# Interface edits in a minibinder against a Bacteroidota PIN domain-containing protein

A histidine, followed in its loop by a proline and an arginine, marks one end of the site on this PIN domain-containing protein from Bacteroidota. From there the site runs across nonpolar helical surface to a group of lysines and arginines. All structures and binding effects described here come from computation and await testing by experiment.

Target: MRVFVDANVIISVLNKEYPLFTYSARVLSLCSHPRFMVYASPLSLAIAFYFATKKSGEVRAKQKIARLLDYLKITSIDEGTVLCAAKNPAVHDFEDGMQFYAAHNHACEVIVTENKEDFYFGHIPALNCEEFLRRHVQGKLATL

Starting binder, 86 residues: DILEFLIAYLKLILMLFIDEEEELKKFLKKLKERFGVEFNDETGAEALKDLIEKLEGPLKKGEENNSEVKPLEIDYNFDFDYEFFF

This is the structural model for those sequences.
């Protein structure tokens, strides 16, 4: 399963932000699970580095991100991504448009975000971390 | 399966806290108290790495022999309490 995570999922893990960390750490951990491919955009990594640097300093923030990159897959953001976001009249936030098309161009099946309303303009389902885990990881006990 | 989710989570904890020995020792102590897992007298990072290899090795060799080499027959469907893990 190809899963796109937004910057806040990554930030909450790097900075151990409770209560979200209990869910976001489980979501992000799927980057090393054999049945999942976890994607993030370069924009999300830049944002996550900024906030992790403010919390823990630049050296530690970079080291954590570098270790994640052994498993985390990174989307491209090219001219086509930018133009699709700019030309879609339903996209109100240009950054969210670029994030969506980055996920789209890598065939991501779900966007994991605490701001689901930011992505309703697209065809990719948006779930928060808890909903994603309930649907795709924990399931109902009867399905395990 | 559920064990694959646990292994993935342990790998993330190792990646993020490999240089935070006190945090790793707290995590490993809670893991021992909850699941009865024993750790050698080694660094928290080495202990966690060894646990991951112990759990992952039998899983990769096949499921027919997993019952004898799966030391953690526990209910992974409980919600991870944030107090339990940090």
């Amino acid at each position: 399963m190809r899963v796109f995570v937004d910057a806040n999922v990554i930030i909450s893990v790097l900075n151990k932000e409770y209560p979200l960390f209990t869910y976001s750490a489980r979501v992000l951990s799927l980057c090393s699970h054999p049945r999942f491919m976890v994607y993030a955009s370069p924009l999300s990594l830049a944002i996550a580095f900024y906030f992790a640097t403010k919390k823990s300093g630049e050296v530690r923030a970079k080291q954590k991100i570098a270790r994640l990159l052994d498993y985390l897959k990174i989307t491209s953001i090219d001219e086509g991504t930018v133009l699709c976001a700019a030309k879609n009249p339903a996209v109100h936030d240009f950054e969210d448009g670029m994030q969506f098309y980055a996920a789209h161009n890598h065939a991501c099946e779900v966007i994991v975000t605490e701001n689901k309303e930011d992505f309703y303009f697209g065809h990719i389902p948006a779930l928060n971390c808890e909903e994603f885990l309930r649907r795709h990881v924990q399931g109902k006990l009867a399905t395990l | 399966d559920i064990l694959e989710f646990l292994i993935a989570y342990l790998k993330l904890i190792l990646m993020l806290f490999i240089d935070e020995e006190e945090e790793l020792k707290k995590f490993l102590k809670k893991l021992k108290e909850r699941f009865g897992v024993e750790f050698n007298d080694e660094t928290g990072a080495e202990a966690l790495k060894d646990l991951i290899e112990k759990l992952e090795g039998p899983l990769k060799k096949g499921e027919e022999n997993n019952s004898e080499v799966k030391p953690l027959e526990i209910d992974y469907n409980f919600d991870f309490d944030y107090e339990f893990f940090f």

Every edit is in the binder, and each mutant is built on and compared with the current lead, initially the starting design.

## Helix 1 and the target's His33 loop

The F5T mutant is predicted to bind about as well as the starting design. Phe5, in the binder's first helix, rests against target Leu30, His33, Phe36 and Val137. Threonine gives up that packing for a hydrogen bond to His33, which suggests that the aromatic ring is dispensable. The edit is not kept.

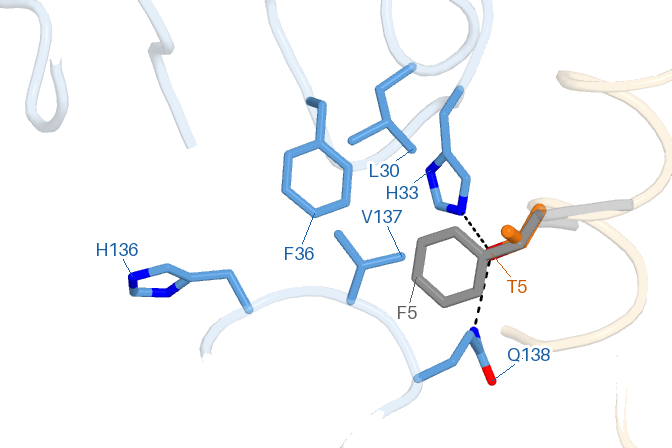
F5T beside target Leu30, His33, Phe36 and Val137, with the old side chain gray, the new one orange and target residues blue. Throughout, dashed lines are the polar contacts of just the one model drawn; some don't hold up in repeat predictions, and the text doesn't count them.

With E4Y, K11F, L12K and E20D together, predicted binding is much worse, and the mutant cannot be placed reliably on the target. In the current lead, Glu4 lies against target His33 and Pro34, Lys11 grazes Ser32, Leu12 packs against Ala25, Leu28 and Ser29, and Glu20 forms salt bridges with Lys16 and Lys64. Putting a charge in Leu12's largely nonpolar seat is a plausible cause, though the edits cannot be separated.

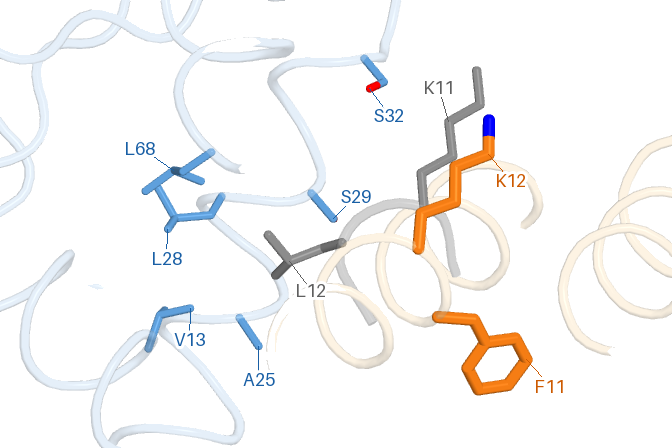
L12K and K11F near target Ala25, Leu28, Ser29 and Ser32.

F5L leaves predicted binding essentially unchanged. Leucine keeps target His33 and Val137 but no longer reaches Leu30 or Phe36, and binder Ile2 loses target Leu144. This patch again seems to tolerate a smaller side chain, and the starting design remains the current lead.

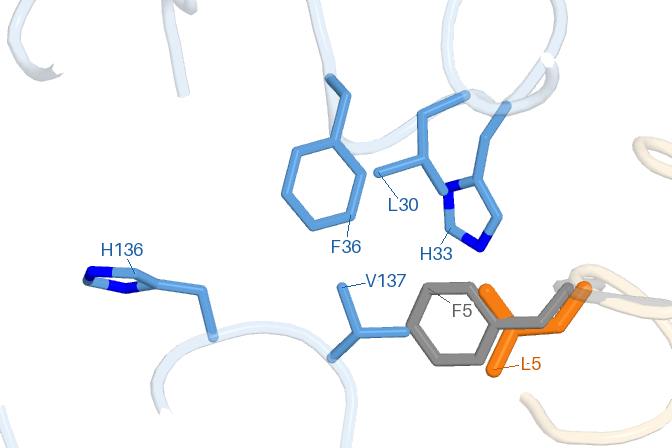
F5L with target Leu30, His33, Phe36 and Val137.

## The binder's loops and outer positions

The F17L mutant is also predicted to bind comparably and is set aside. Phe17, late in helix 1, lies along target Lys16, which leucine only brushes. Binder Leu16 picks up contact with that lysine, perhaps compensating, while Ile2 again loses target Leu144.

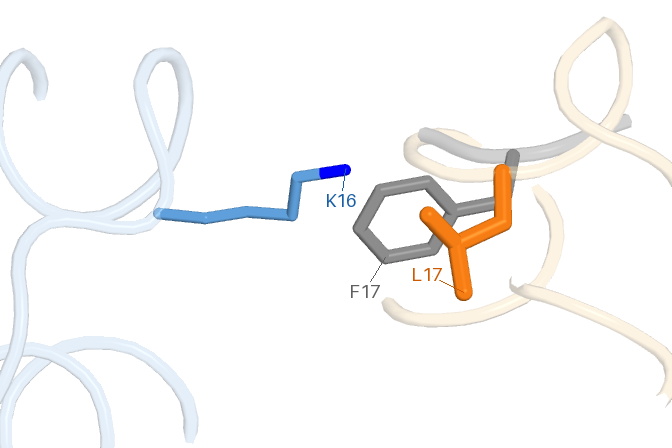
F17L next to target Lys16.

F80V makes no appreciable difference to predicted binding and is not adopted. Phe80, in the binder's C-terminal loop, packs against target Arg26, whereas valine finds no lasting partner and the binder shifts position. Aromatic rings often pair well with arginine, but this pairing appears to add little.

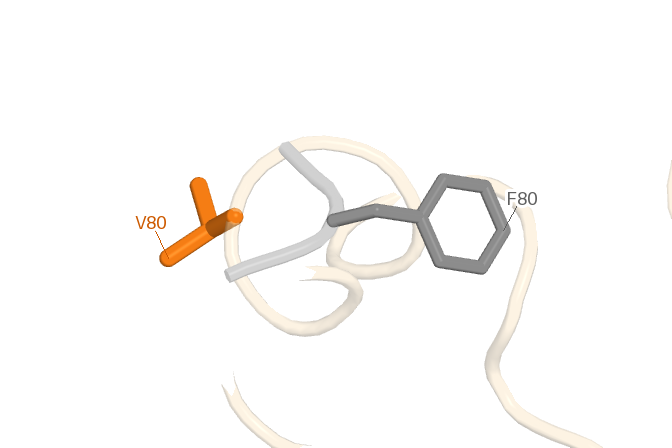
F80V, with the old binder laid onto the new pose and no target residue close enough to draw.

A mutant carrying E4Q, E20D, D79G and Y82P is predicted to bind on a par with the current lead, which stays in place. Gln4 packs against target His33 and Pro34 as glutamate does, so the charge seems unnecessary there. The shorter Asp20 loses the salt bridges to target Lys16 and Lys64, while loop positions 79 and 82 have no stable contact before or after. The binder moves, and its Ala8 leaves target His33. Glu20's ion pairs are evidently expendable in this combination.

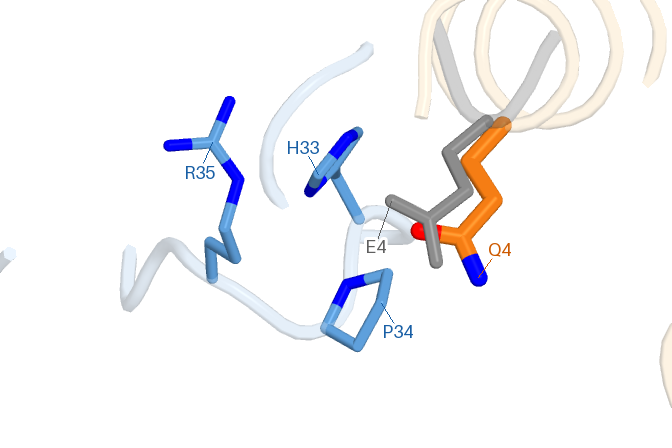
E4Q beside target His33, Pro34 and Arg35.

The G44P mutant is predicted to bind better and becomes the current lead. Position 44, in helix 3, has no persistent target contact as either residue, so direct contacts do not explain the gain. Replacing flexible glycine with constrained proline may help hold the binder in a suitable shape.

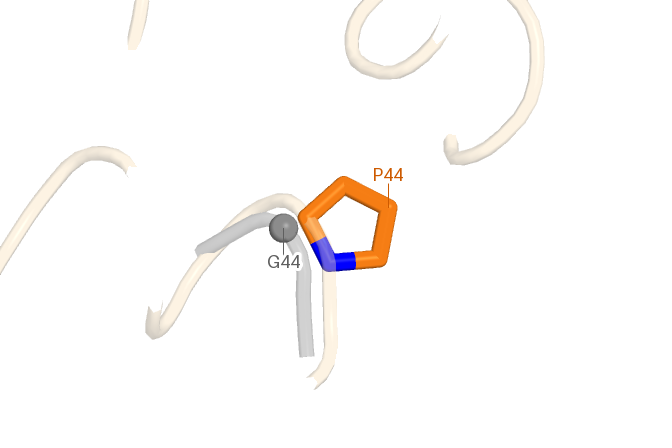
G44P, with no target residue close enough to draw.

## Helix 1 and its neighbors, from target Arg35 to Arg67

Combining M15L, A47G, N77M and D81M gives a mutant predicted to bind worse, and it is dropped. Leu15 retains methionine's backbone hydrogen bond to target Arg67 and its packing against Arg67, Leu68 and Tyr71. The other edited positions make no regular contact in either design. As the binder shifts, its Phe78 gains target Leu141 and its Phe17 loses target Phe21. Glycine might weaken helix 3, but the contacts single out no cause.

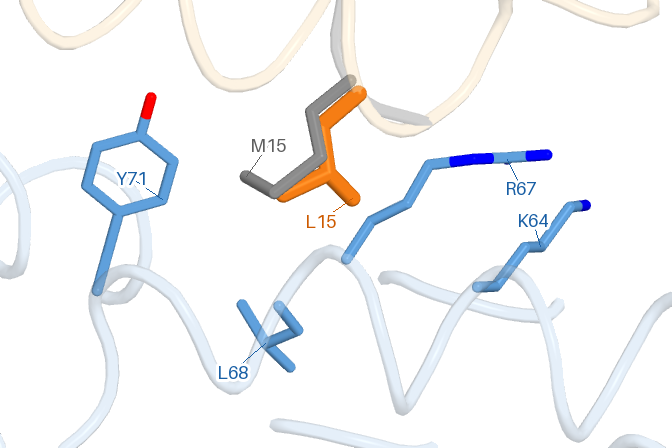
M15L among target Lys64, Arg67, Leu68 and Tyr71.

The mutant with F5Y, L16V, E23M and F86Y is predicted to bind much like the current lead and does not replace it. Tyr5 preserves the phenylalanine's packing and adds a hydrogen bond to target Arg35. Position 16 exchanges target Val13 for Leu14 and Lys64, Met23 in helix 2 newly reaches Lys16, and Tyr86 firms up a faint contact with Tyr18. Binder Ala8 loses target Ser32. The added contacts bring no net predicted benefit.

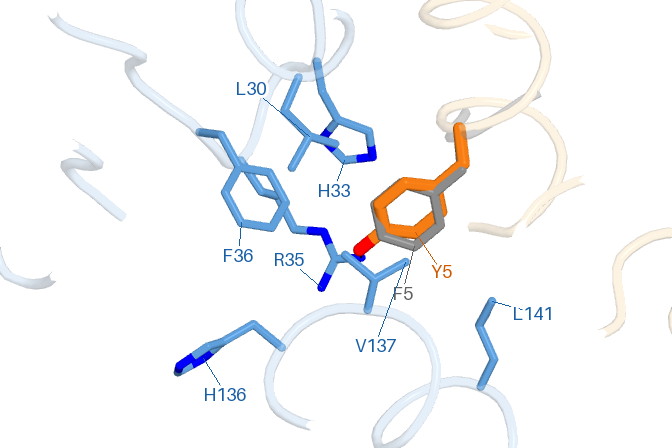
F5Y with target Leu30, His33, Arg35, Phe36 and Val137.

Together, D1E, I13G, E20R and F85L make predicted binding far worse and leave the binder's placement uncertain. In the current lead, Asp1 pairs with target Arg35 and Glu20 with Lys64, Phe85 skims Thr22, and Ile13 has no stable partner. Arg20 could be repelled by the basic patch and Gly13 could loosen helix 1, but neither is tested alone. None of the edits is kept.

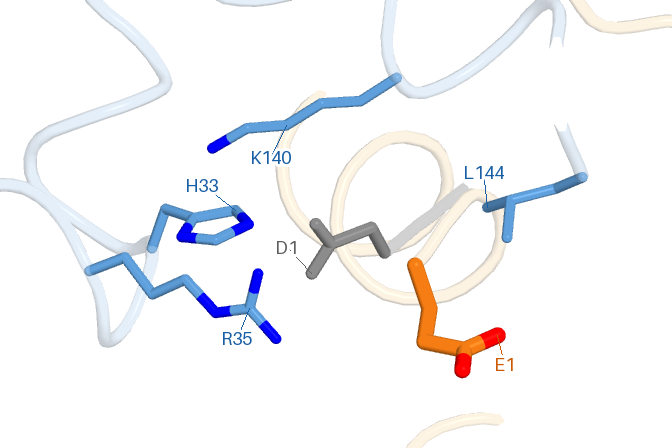
D1E near target His33 and Arg35, with the mutant laid onto the earlier design's pose.

The combination of F5L, Y9W, E20W and Y76Q is predicted to bind much worse and is discarded. Leu5 keeps only target His33 and Val137. Where Tyr9 packs against target Arg26, tryptophan merely grazes Arg26 and Ser29. Trp20 trades the Lys64 salt bridge for packing against Arg60, and Gln76, in helix 4, gives up Val137 for a slight touch on Lys140. The binder shifts, its Leu12 gaining target Val13 while Ala8 and Phe17 lose Ser32 and Phe21. Since F5L alone is neutral in the starting design, the other edits are likelier causes.

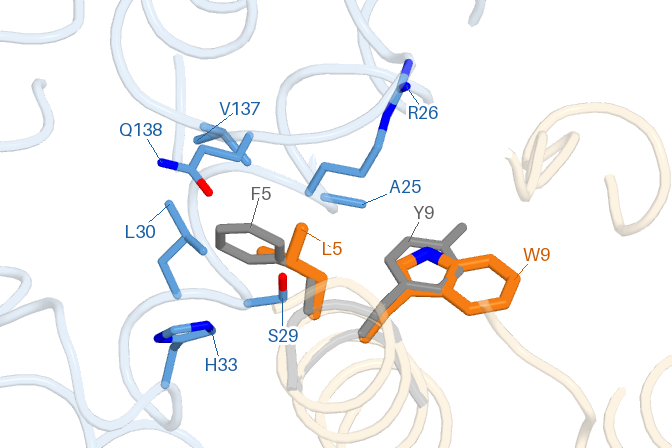
F5L and Y9W facing target Ala25, Arg26, Ser29, His33 and Val137.

The L16E mutant is predicted to bind far worse, with no dependable bound arrangement. Leu16, in helix 1, packs against target Val13 and stays in the current lead. A carboxylate probably pays a heavy price for shedding water against this nonpolar surface, despite the lysine nearby. This fits the tolerance of valine at the same position.

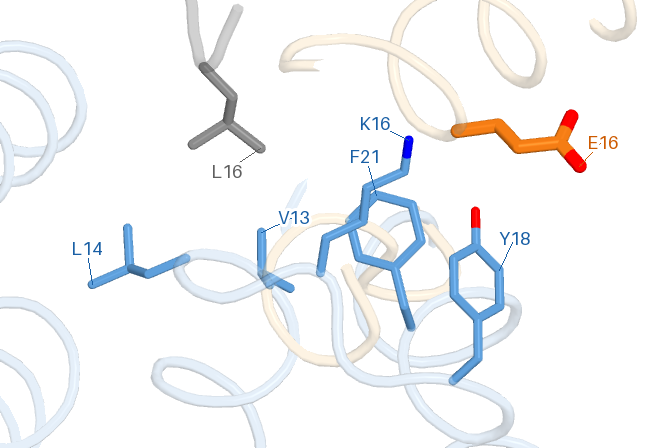
L16E near target Val13, Leu14, Lys16 and Phe21, with the mutant laid onto the earlier design's pose.

## Helices 1 and 4 and the binder's termini

F5A, N77M, D81M and F86Q yield a mutant predicted to bind much worse, so the current lead stands. Ala5 reduces phenylalanine's broad packing to a light touch on target His33, and neither methionine engages the target consistently. Position 86 swaps a marginal contact with target Tyr18 for one with Thr22. In the shifted complex, binder Tyr82 gains target Tyr23, while Ile2 and Phe17 lose Leu141 and Phe21. The loss cannot be assigned to one edit.

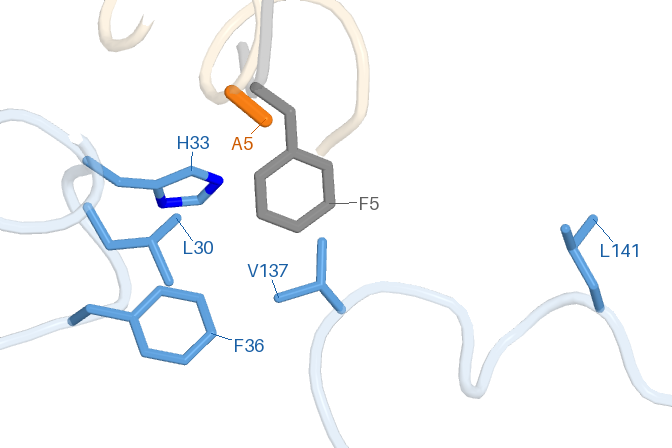
F5A with target Leu30, His33, Phe36 and Val137.

With L16H, F17Y, E20Y and D81E, predicted binding is again far worse, and the modelled complex is unreliable. The current lead, which is retained, has Leu16 against target Val13, Phe17 against Lys16 and Phe21, and Glu20 paired with Lys64; Asp81 has no regular partner. Polar histidine may suit position 16 as poorly as glutamate does, although the accompanying edits could contribute.

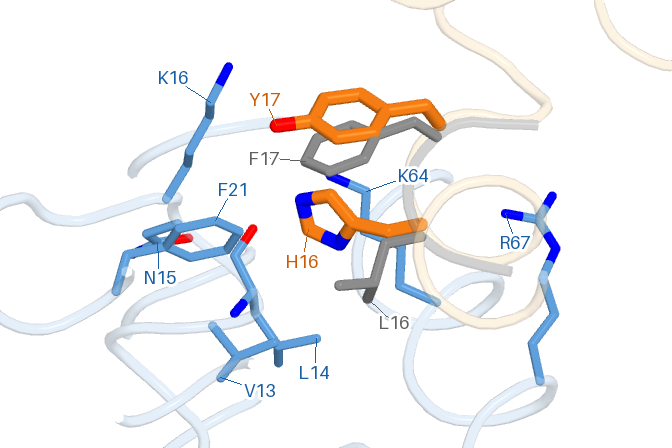
L16H and F17Y near target Val13, Lys16 and Phe21, with the mutant laid onto the earlier design's pose.

The mutant combining F5A, E73M, N77M and F85E is predicted to bind better and takes over as the current lead. Ala5 only brushes target Ser29, His33 and Val137, and position 73 remains without a stable contact. Met77, unlike the asparagine it replaces, packs against Val137 and Gln138 and makes a backbone hydrogen bond to Gln138. Glu85 lies against Tyr18, whereas phenylalanine only skims Thr22.

The binder also repositions. Its Asp1 gains a backbone hydrogen bond to target His33, Ile13 reaches Phe21 and Glu20 reaches Arg60, while Ile2, Ala8 and Met15 lose Leu141, Ser32 and Leu68, respectively. F5A and N77M also occur together in a mutant predicted to bind much worse, so the gain is best credited to the whole combination.

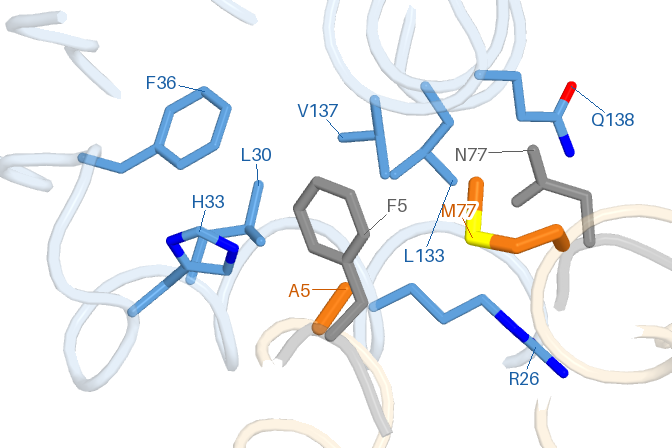
F5A and N77M with target Arg26, His33, Val137 and Gln138.

A mutant with D1N, A5M, E20I and E85I is predicted to bind worse and is not carried forward. Asn1 loses aspartate's backbone hydrogen bond to target His33 and its salt bridge to Arg35, leaving only faint contacts. Ile20 still packs against Arg60 but cannot form glutamate's salt bridges to Arg60 and Lys64, and Ile85 loses Tyr18. Met5 packs more fully than alanine against His33 and Val137.

Elsewhere, binder Asp19, Tyr76 and Phe80 gain contacts with target Arg60, Arg26 and Arg134, respectively, while Ile13 loses Phe21 and Phe86 loses a backbone hydrogen bond to Lys16. Removing several acids that face a basic surface may outweigh the gains.

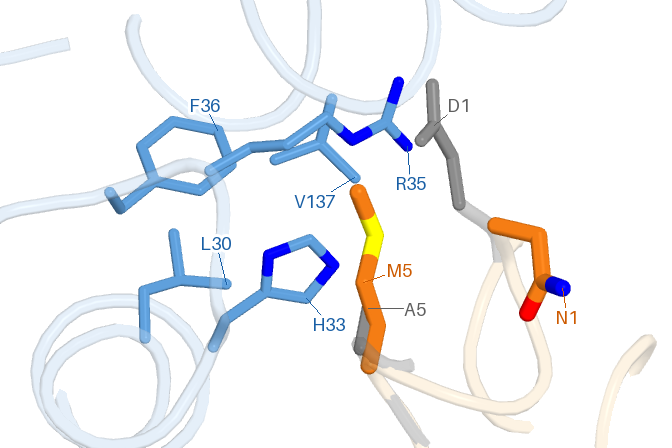
A5M and D1N beside target His33, Arg35 and Val137.

## The complete interface

The best design overall carries F5A, G44P, E73M, N77M and F85E. It is predicted to bind better than the starting design, and its interface is modelled with confidence.

Final binder: DILEALIAYLKLILMLFIDEEEELKKFLKKLKERFGVEFNDETPAEALKDLIEKLEGPLKKGEENNSEVKPLMIDYMFDFDYEFEF

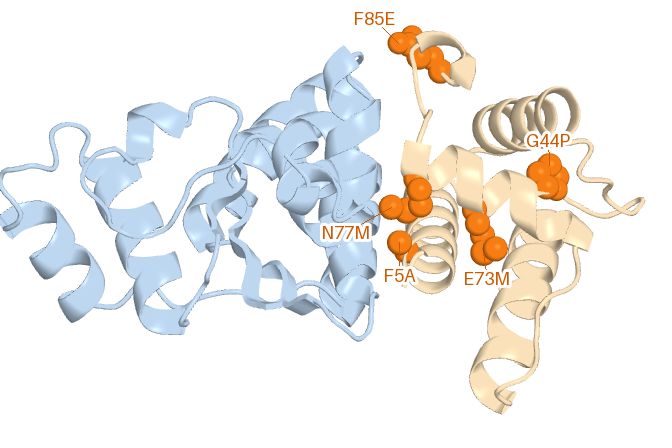
The final complex, with the target pale blue, the binder pale orange and side chains that differ from the start as orange spheres.

The predictions favor a nonpolar face on binder helix 1: Leu12 against target Ala25 and Ser29, Ile13 and Leu16 against Phe21, Leu16 also against Val13, and Met15 against Arg67 and Tyr71. Binder Tyr9, Tyr76 and Phe80 gather around target Arg26, although Phe80 is replaceable in the starting design. Position 5 accepts varied side chains, with alanine's effect depending on the accompanying edits. Met77 against target Val137 and Gln138, and Glu85 against Tyr18, are favored as part of a set, while Pro44 helps without a stable target contact.

Around this core, the predictions favor acids opposite the target's basic residues: binder Asp1 with Arg35, Asp19 with Arg67, Glu20 with Arg60 and Lys64, and Glu23 with Lys16. None of these pairs is shown to be essential alone. The clearest thing to avoid is a negative charge at binder position 16. On weaker evidence from combined edits, the predictions also disfavor lysine at 12, histidine at 16, tryptophan at 9, glycine at helical positions 13 and 47, and basic or hydrophobic replacements for Glu20.